Target, a DRTGG domain-containing protein: MRFPDISSCLECEEYHRGEAYESAVVEYVTAGDLMSEVLVFDKENLLLITALNSEQTLRTAHVVDALGVVLVNGKRPSDAMIKLASEMGISLLSTKKTLFDTCVALHYLISKAECGA

Starting design, a 63-residue helical minibinder: SRRRAERLLQEFEELVRENGGDLREAIRRLMEAFGLSAEELRRLAAHWREEFAEYWEAFEQLQ

The predicted pose of the binder on its target:
């Protein structure tokens, strides 16, 4: 799935678009607020879904080479977070959906793409 | 993997330089930067033991 479809599906506010925003293909999604668990999630083309509205989220996303971060619960990142996302080339989005509803919405989006394969 | 371990190690080594070689302070700063407890950081360092070998004694002492 691609960021324009993710953003539309989740009705996102977009705070930064990474350089490959339109062309990058998200293949894996991890969701949660424990960055130690994200750090060991060894997948490529990763999207991180979290309620952790912190610079810690961006630092973790950078280490794991995530394509983007979606903040849930209508959280608004600070200017410092947006700057980090820009420097790291990580797309930074926010949705008003809860963590659970975001995961459900993205699961259906991924399932449609996989069934089409 | 190895790339993730190397990136985390790079962040740590920068903190060591910024804090005048003080490993204990660099570890505290690393924990704060990523939101990690001492136990979580010990587990990560153990998970990537080969990459963190140079600093293992400092990470092992975390209580």
């Amino acid at each position: 799935m691609r960021f324009p479809d993710i953003s539309s599906c989740l009705e996102c506010e977009e705070y930064h678009r990474g350089e490959a925003y339109e062309s990058a293909v998200v293949e894996y999604v991890t969701a949660g607020d424990l960055m130690s668990e994200v750090l060991v999630f060894d997948k490529e083309n990763l999207l991180l879904i979290t309620a952790l509205n912190s610079e810690q989220t961006l630092r973790t996303a950078h280490v794991v080479d995530a394509l983007g971060v979606v903040l849930v619960n209508g959280k608004r990142p600070s200017d410092a977070m947006i700057k980090l996302a820009s420097e790291m080339g990580i797309s930074l989005l926010s949705t008003k959906k809860t963590l659970f509803d975001t995961c459900v919405a993205l699961h259906y989006l991924i399932s449609k793409a996989e069934c089409g394969a | 993997s190895r790339r993730r371990a190397e990136r985390l190690l790079q962040e740590f080594e920068e903190l060591v330089r910024e804090n005048g070689g003080d490993l204990r302070e660099a570890i505290r700063r690393l924990m704060e930067a990523f939101g990690l407890s001492a136990e979580e950081l010990r587990r990560l360092a153990a998970h990537w033991r080969e990459e963190f070998a140079e600093y293992w004694e400092a990470f092992e002492q975390l209580q």

The target's site combined a hydrophobic patch (Leu39, Val40, Val63 and Val64) with polar neighbours, including Ser36, Gln56, Arg59, Asp65 and a loop from Phe41 to Glu44. The binder's first helix faced that loop and Asp65, its second met Gln56 and Arg59, and its third lay against Ser36, Leu39 and Val40.

All structures and binding outcomes here were computed, not measured. Each step made replacements in the parent sequence, the best binder found up to that point.

## Step 1: Ala33

With asparagine in place of Ala33, the binder was predicted to bind more tightly, and this became the parent sequence. Both residues rested against the target's Arg59 from the second helix, but alanine's backbone hydrogen bond to it disappeared. The contacts therefore did not explain the gain.

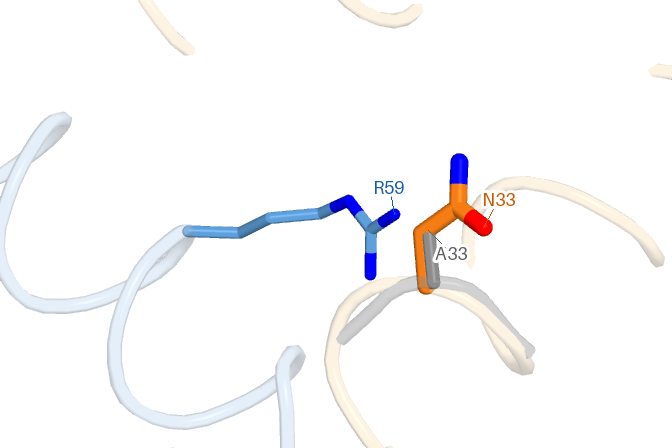
Asparagine (orange) in place of Ala33 (gray), beside the target's Arg59 (blue). Here and below, any dashes link polar atoms that lie close in one sampled model; the text goes by what most predictions agree on, which may be fewer bonds.

## Step 2: Arg4 and Asn33

Lysine in place of Arg4 and alanine in place of Asn33 greatly weakened the modelled interaction. Lysine, in the first helix, kept the hydrogen bonds to the target's backbone at Phe41 and Lys43 but lost the one at Val64. Alanine merely undid the previous gain, so the size of the drop suggested that lysine, with fewer hydrogen-bond donors, added its own cost.

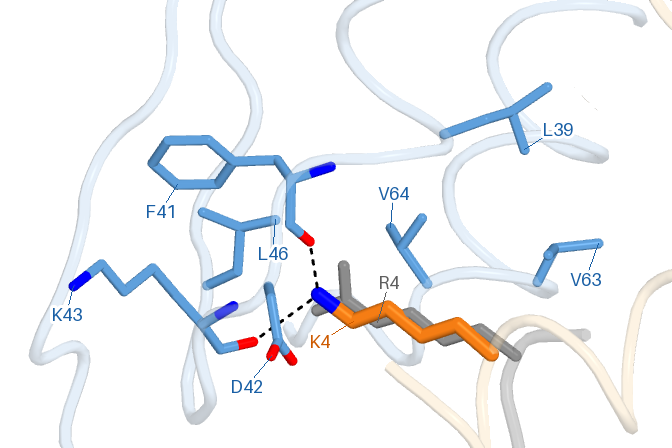
Lysine in place of Arg4, near the target's Phe41, Lys43 and Val64.

## Step 3: Leu36

With histidine in place of Leu36, predicted affinity sank far below that of the parent sequence. Leucine, in the loop between the second and third helices, had nestled against the target's Ser36 and Leu39. The variant could not be placed reliably, perhaps because a polar ring fitted poorly against that leucine.

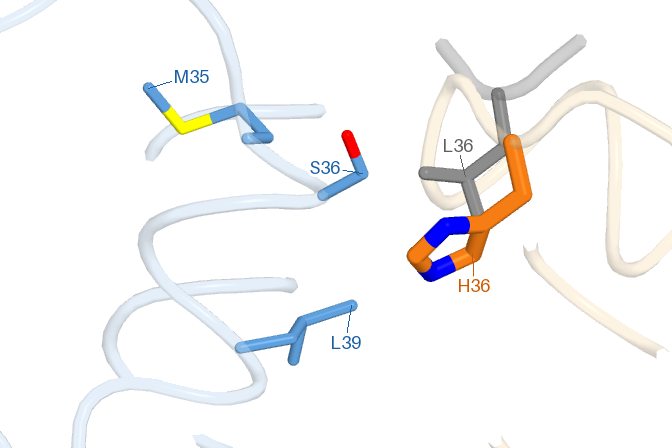
Histidine in place of Leu36, near the target's Met35, Ser36 and Leu39.

## Step 4: Glu32 and Glu40

A variant with proline in place of Glu32 and serine in place of Glu40 was expected to bind far less tightly. Glu32's backbone had hydrogen-bonded to the target's Gln56, and Glu40 to its Ser36. No dependable binding geometry emerged. Proline may have distorted the second helix, or serine may have been too short to reach its partner.

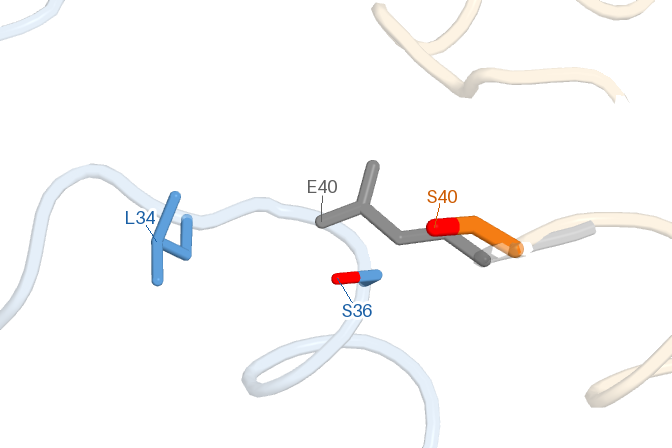
Serine in place of Glu40, near the target's Leu34 and Ser36.

## Step 5: Ser1 and Arg7

With tyrosine in place of Ser1 and histidine in place of Arg7, the computed interaction lost much of its strength. Ser1's backbone had bonded to the target's Asp42, while Arg7 had bonded to the target's His62 backbone and formed a salt bridge with Asp65. Mostly uncharged histidine would plausibly forfeit that bridge, though the new complex was too uncertain to tell.

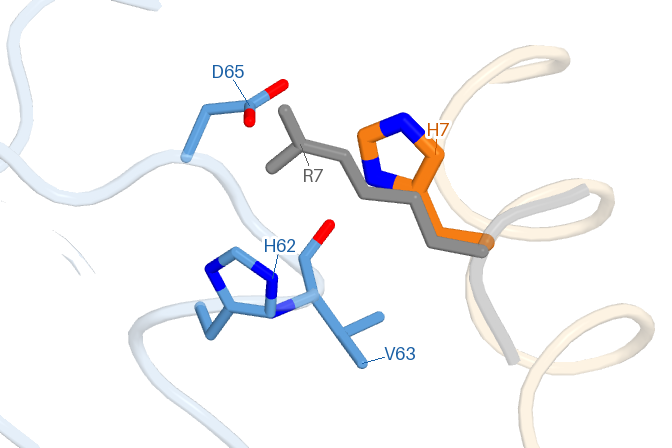
Histidine in place of Arg7, near the target's His62, Val63 and Asp65.

## Step 6: Arg17 and Asn33

Glutamate in place of Arg17 and isoleucine in place of Asn33 sharply lowered predicted affinity. Position 17 had no lasting contact with the target in either form. Isoleucine still touched the target's Arg59, but neighbouring Glu32 lost its backbone bond to the target's Gln56, hinting at a local shift. Either replacement could have been responsible.

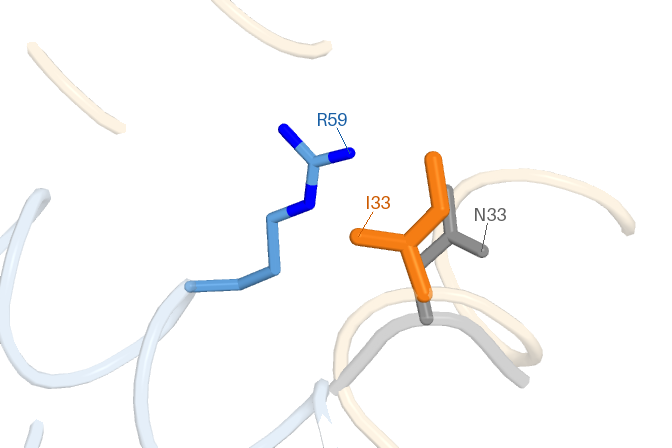
Isoleucine in place of Asn33, beside the target's Arg59.

## Step 7: Arg7 and Asn33

With serine in place of Arg7 and methionine in place of Asn33, the binder was predicted to hold less tightly. Serine only grazed the target's Val63, losing the links to His62 and Asp65. Methionine regained a backbone bond to the target's Arg59, apparently without making up the difference.

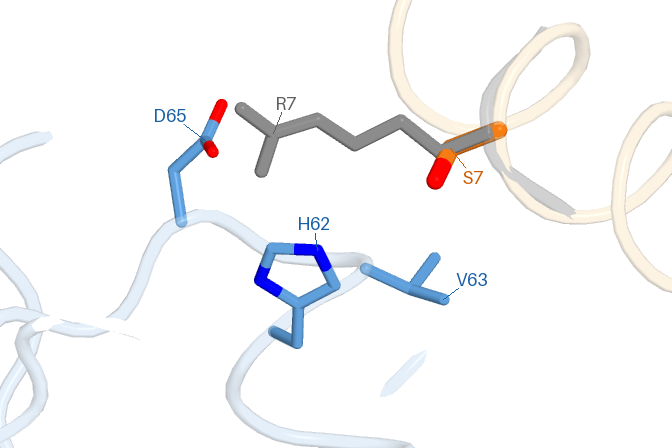
Serine in place of Arg7, near the target's His62, Val63 and Asp65.

## Step 8: Arg4 and Arg7

Isoleucine in place of Arg4 and leucine in place of Arg7 weakened the modelled interaction. Both leaned on the target's Val63, and isoleucine also met Asp42 and Val64, but the arginines' hydrogen bonds and salt bridge were gone. Hydrophobic contact alone seemed a poor substitute here.

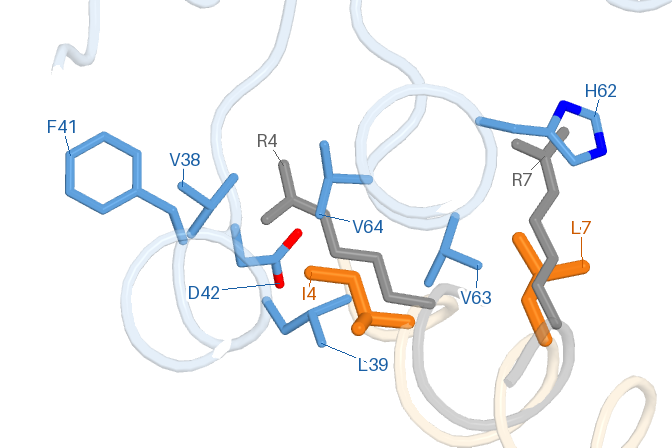
Isoleucine in place of Arg4 and leucine in place of Arg7, near the target's Asp42, Val63 and Val64.

## Step 9: Glu32 and Leu36

With serine in place of Glu32 and glutamate in place of Leu36, expected affinity fell steeply. The binder's position became uncertain, so its new contacts could not be read. A charge beside the target's Leu39 was a plausible cause, although serine could also have loosened the helix facing the target's Gln56.

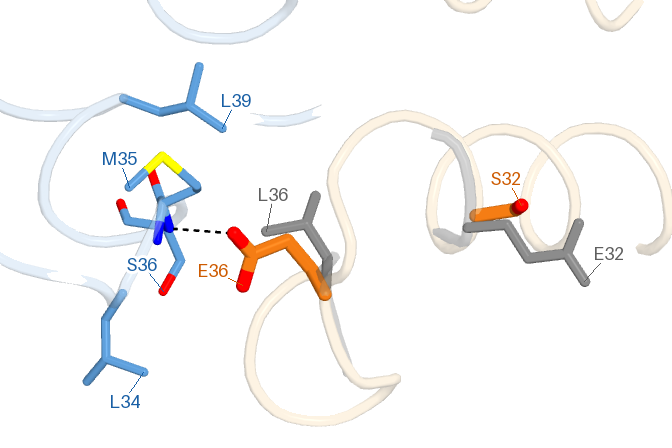
Glutamate in place of Leu36 and serine in place of Glu32, with the target's Met35, Ser36 and Leu39.

## Step 10: Arg4 and Gly35

Lysine in place of Arg4 and glutamate in place of Gly35 gave much looser predicted binding, with no trustworthy arrangement of the complex. Gly35 had only brushed the target's Gln56, but glycine allows turns that other residues resist. Strain in this loop, poorer hydrogen bonding by lysine, or both may have contributed.

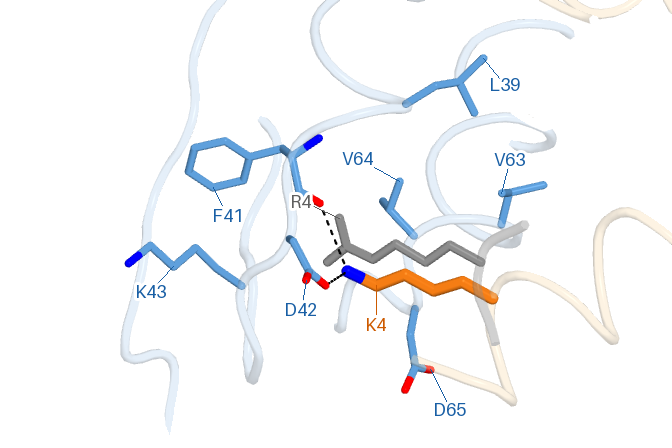
Lysine in place of Arg4, near the target's Phe41, Asp42, Lys43 and Val64.

## Step 11: Leu36 and His47

With alanine in place of Leu36 and tyrosine in place of His47, the computed interaction was far weaker, and its geometry was unresolved. Alanine probably covered less of the target's Leu39, while tyrosine may have crowded the target's Val40, where His47 had rested.

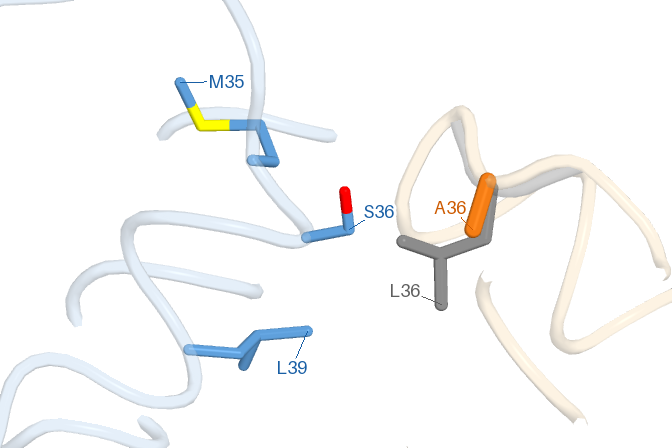
Alanine in place of Leu36, near the target's Met35, Ser36 and Leu39.

## Step 12: Asn33 and Phe34

Aspartate in place of Asn33 and valine in place of Phe34 sent predicted affinity far below that of the parent sequence. Phe34 had spanned the target's Arg59, Thr60 and Val63, a surface probably too broad for valine. The variant found no convincing fit, and aspartate's share in that remained unknown.

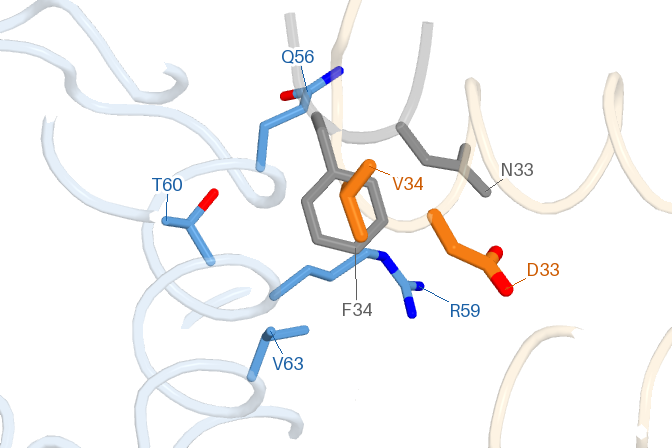
Valine in place of Phe34 and aspartate in place of Asn33, near the target's Gln56, Arg59, Thr60 and Val63.

## Step 13: Arg4 and Trp48

A variant with tryptophan in place of Arg4 and isoleucine in place of Trp48 was expected to bind less tightly. Trp4 spread across the hydrophobic patch but made none of arginine's hydrogen bonds. In the third helix, position 48 let go of the target's Leu39, and His47 of its Val40. Phe34 newly reached Leu39, which was evidently not enough.

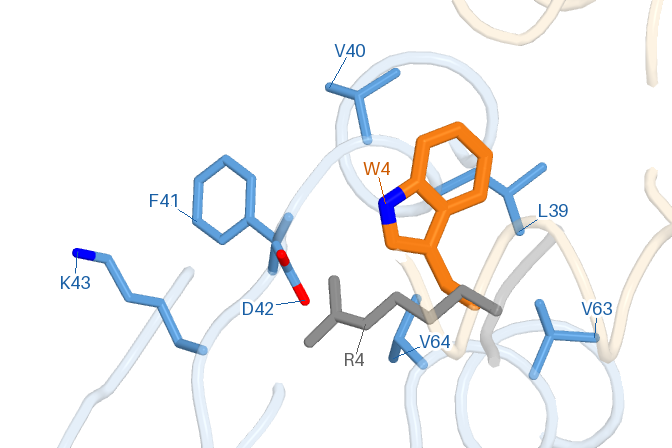
Tryptophan in place of Arg4, near the target's Leu39, Val40, Asp42, Val63 and Val64.

## Step 14: Asn33 and His47

With alanine in place of both Asn33 and His47, the modelled interaction lost strength. Ala33 only skimmed the target's Gln56 and Arg59, and Ala47 no longer held the target's Val40. Undoing the first step could itself explain a decline, leaving the value of His47 unsettled.

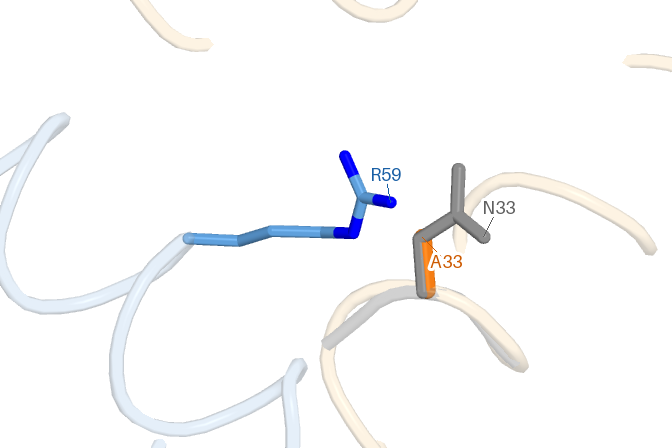
Alanine in place of Asn33, beside the target's Arg59.

## Step 15: Arg7 and Leu8

Lysine in place of Arg7 and phenylalanine in place of Leu8 raised predicted affinity, and both joined Asn33 in the parent sequence. Lysine preserved the links to the target's His62 backbone, Val63 and Asp65, and also lay against His62. Leu8 had scarcely reached the target's Val63, whereas phenylalanine met both Val63 and Leu39. The pair probably helped by covering more hydrophobic surface while keeping the salt bridge.

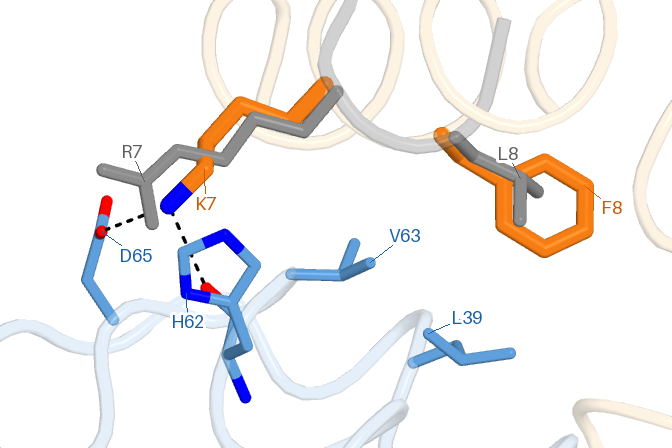
Lysine in place of Arg7 and phenylalanine in place of Leu8, near the target's Leu39, His62, Val63 and Asp65.

## Step 16: Glu51

With alanine in place of Glu51, the binder was predicted to bind about as tightly as the parent sequence, which was kept. Neither residue at this third-helix position made a persistent contact with the target, consistent with the neutral result.

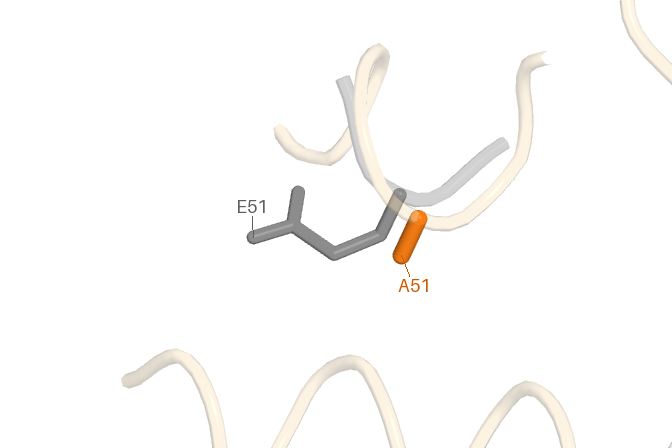
Alanine in place of Glu51, with no target residue close enough to show.

## Step 17: Arg4 and Glu32

With asparagine in place of Arg4 and alanine in place of Glu32, the modelled interaction gained strength, and both were kept. Arg4 had hydrogen-bonded to the target's backbone at Phe41 and Lys43. The shorter asparagine bonded at Leu39 and Phe41, still touching Val64. Ala32 retained the backbone bond to the target's Gln56, which needed no glutamate side chain.

Elsewhere, Arg3 gained a salt bridge to the target's Glu44, Phe34 reached its Leu39 and Leu44 its Ser36, while Lys7 stopped leaning on the target's His62. This suggested a small resettling of the binder, attributable to neither replacement alone.

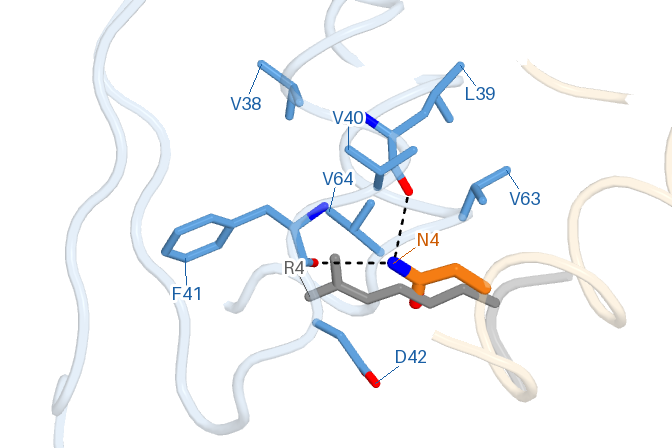
Asparagine in place of Arg4, near the target's Leu39, Phe41, Asp42 and Val64.

## The resulting binder

The best design carried Asn4, Lys7, Phe8, Ala32 and Asn33. It was predicted to bind far better than the starting design, through a confidently modelled interface.

Final design: SRRNAEKFLQEFEELVRENGGDLREAIRRLMANFGLSAEELRRLAAHWREEFAEYWEAFEQLQ

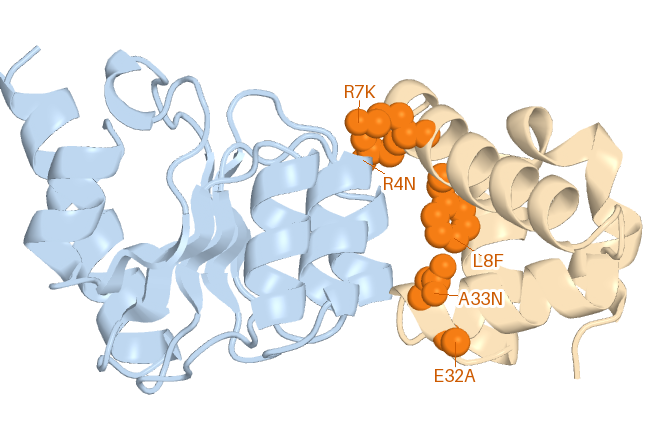
The final complex, with the target pale blue, the binder pale orange and the replaced side chains as orange spheres.

The predictions favored substantial hydrophobic side chains over the target's Leu39, Val40 and Val63, supplied by the binder's Phe8, Phe34, Leu36, Leu44 and Trp48. The evidence was clearest for Leu36, where a lone replacement was very costly.

Around that patch, they favored specific polar contacts. Binder position 7 did best with a long, positive side chain reaching the target's Asp65 and His62 backbone. Position 4 suited asparagine or arginine, donating hydrogen bonds to the target's backbone around Phe41. Asparagine was preferred at position 33, beside the target's Arg59, while positions 32 and 51 tolerated alanine.

The predictions argued against polar or small residues at binder position 36, uncharged ones at 7, lysine or hydrophobic ones at 4, and a smaller side chain at 34. Most of these warnings came from paired replacements, so they remain inferences about each position.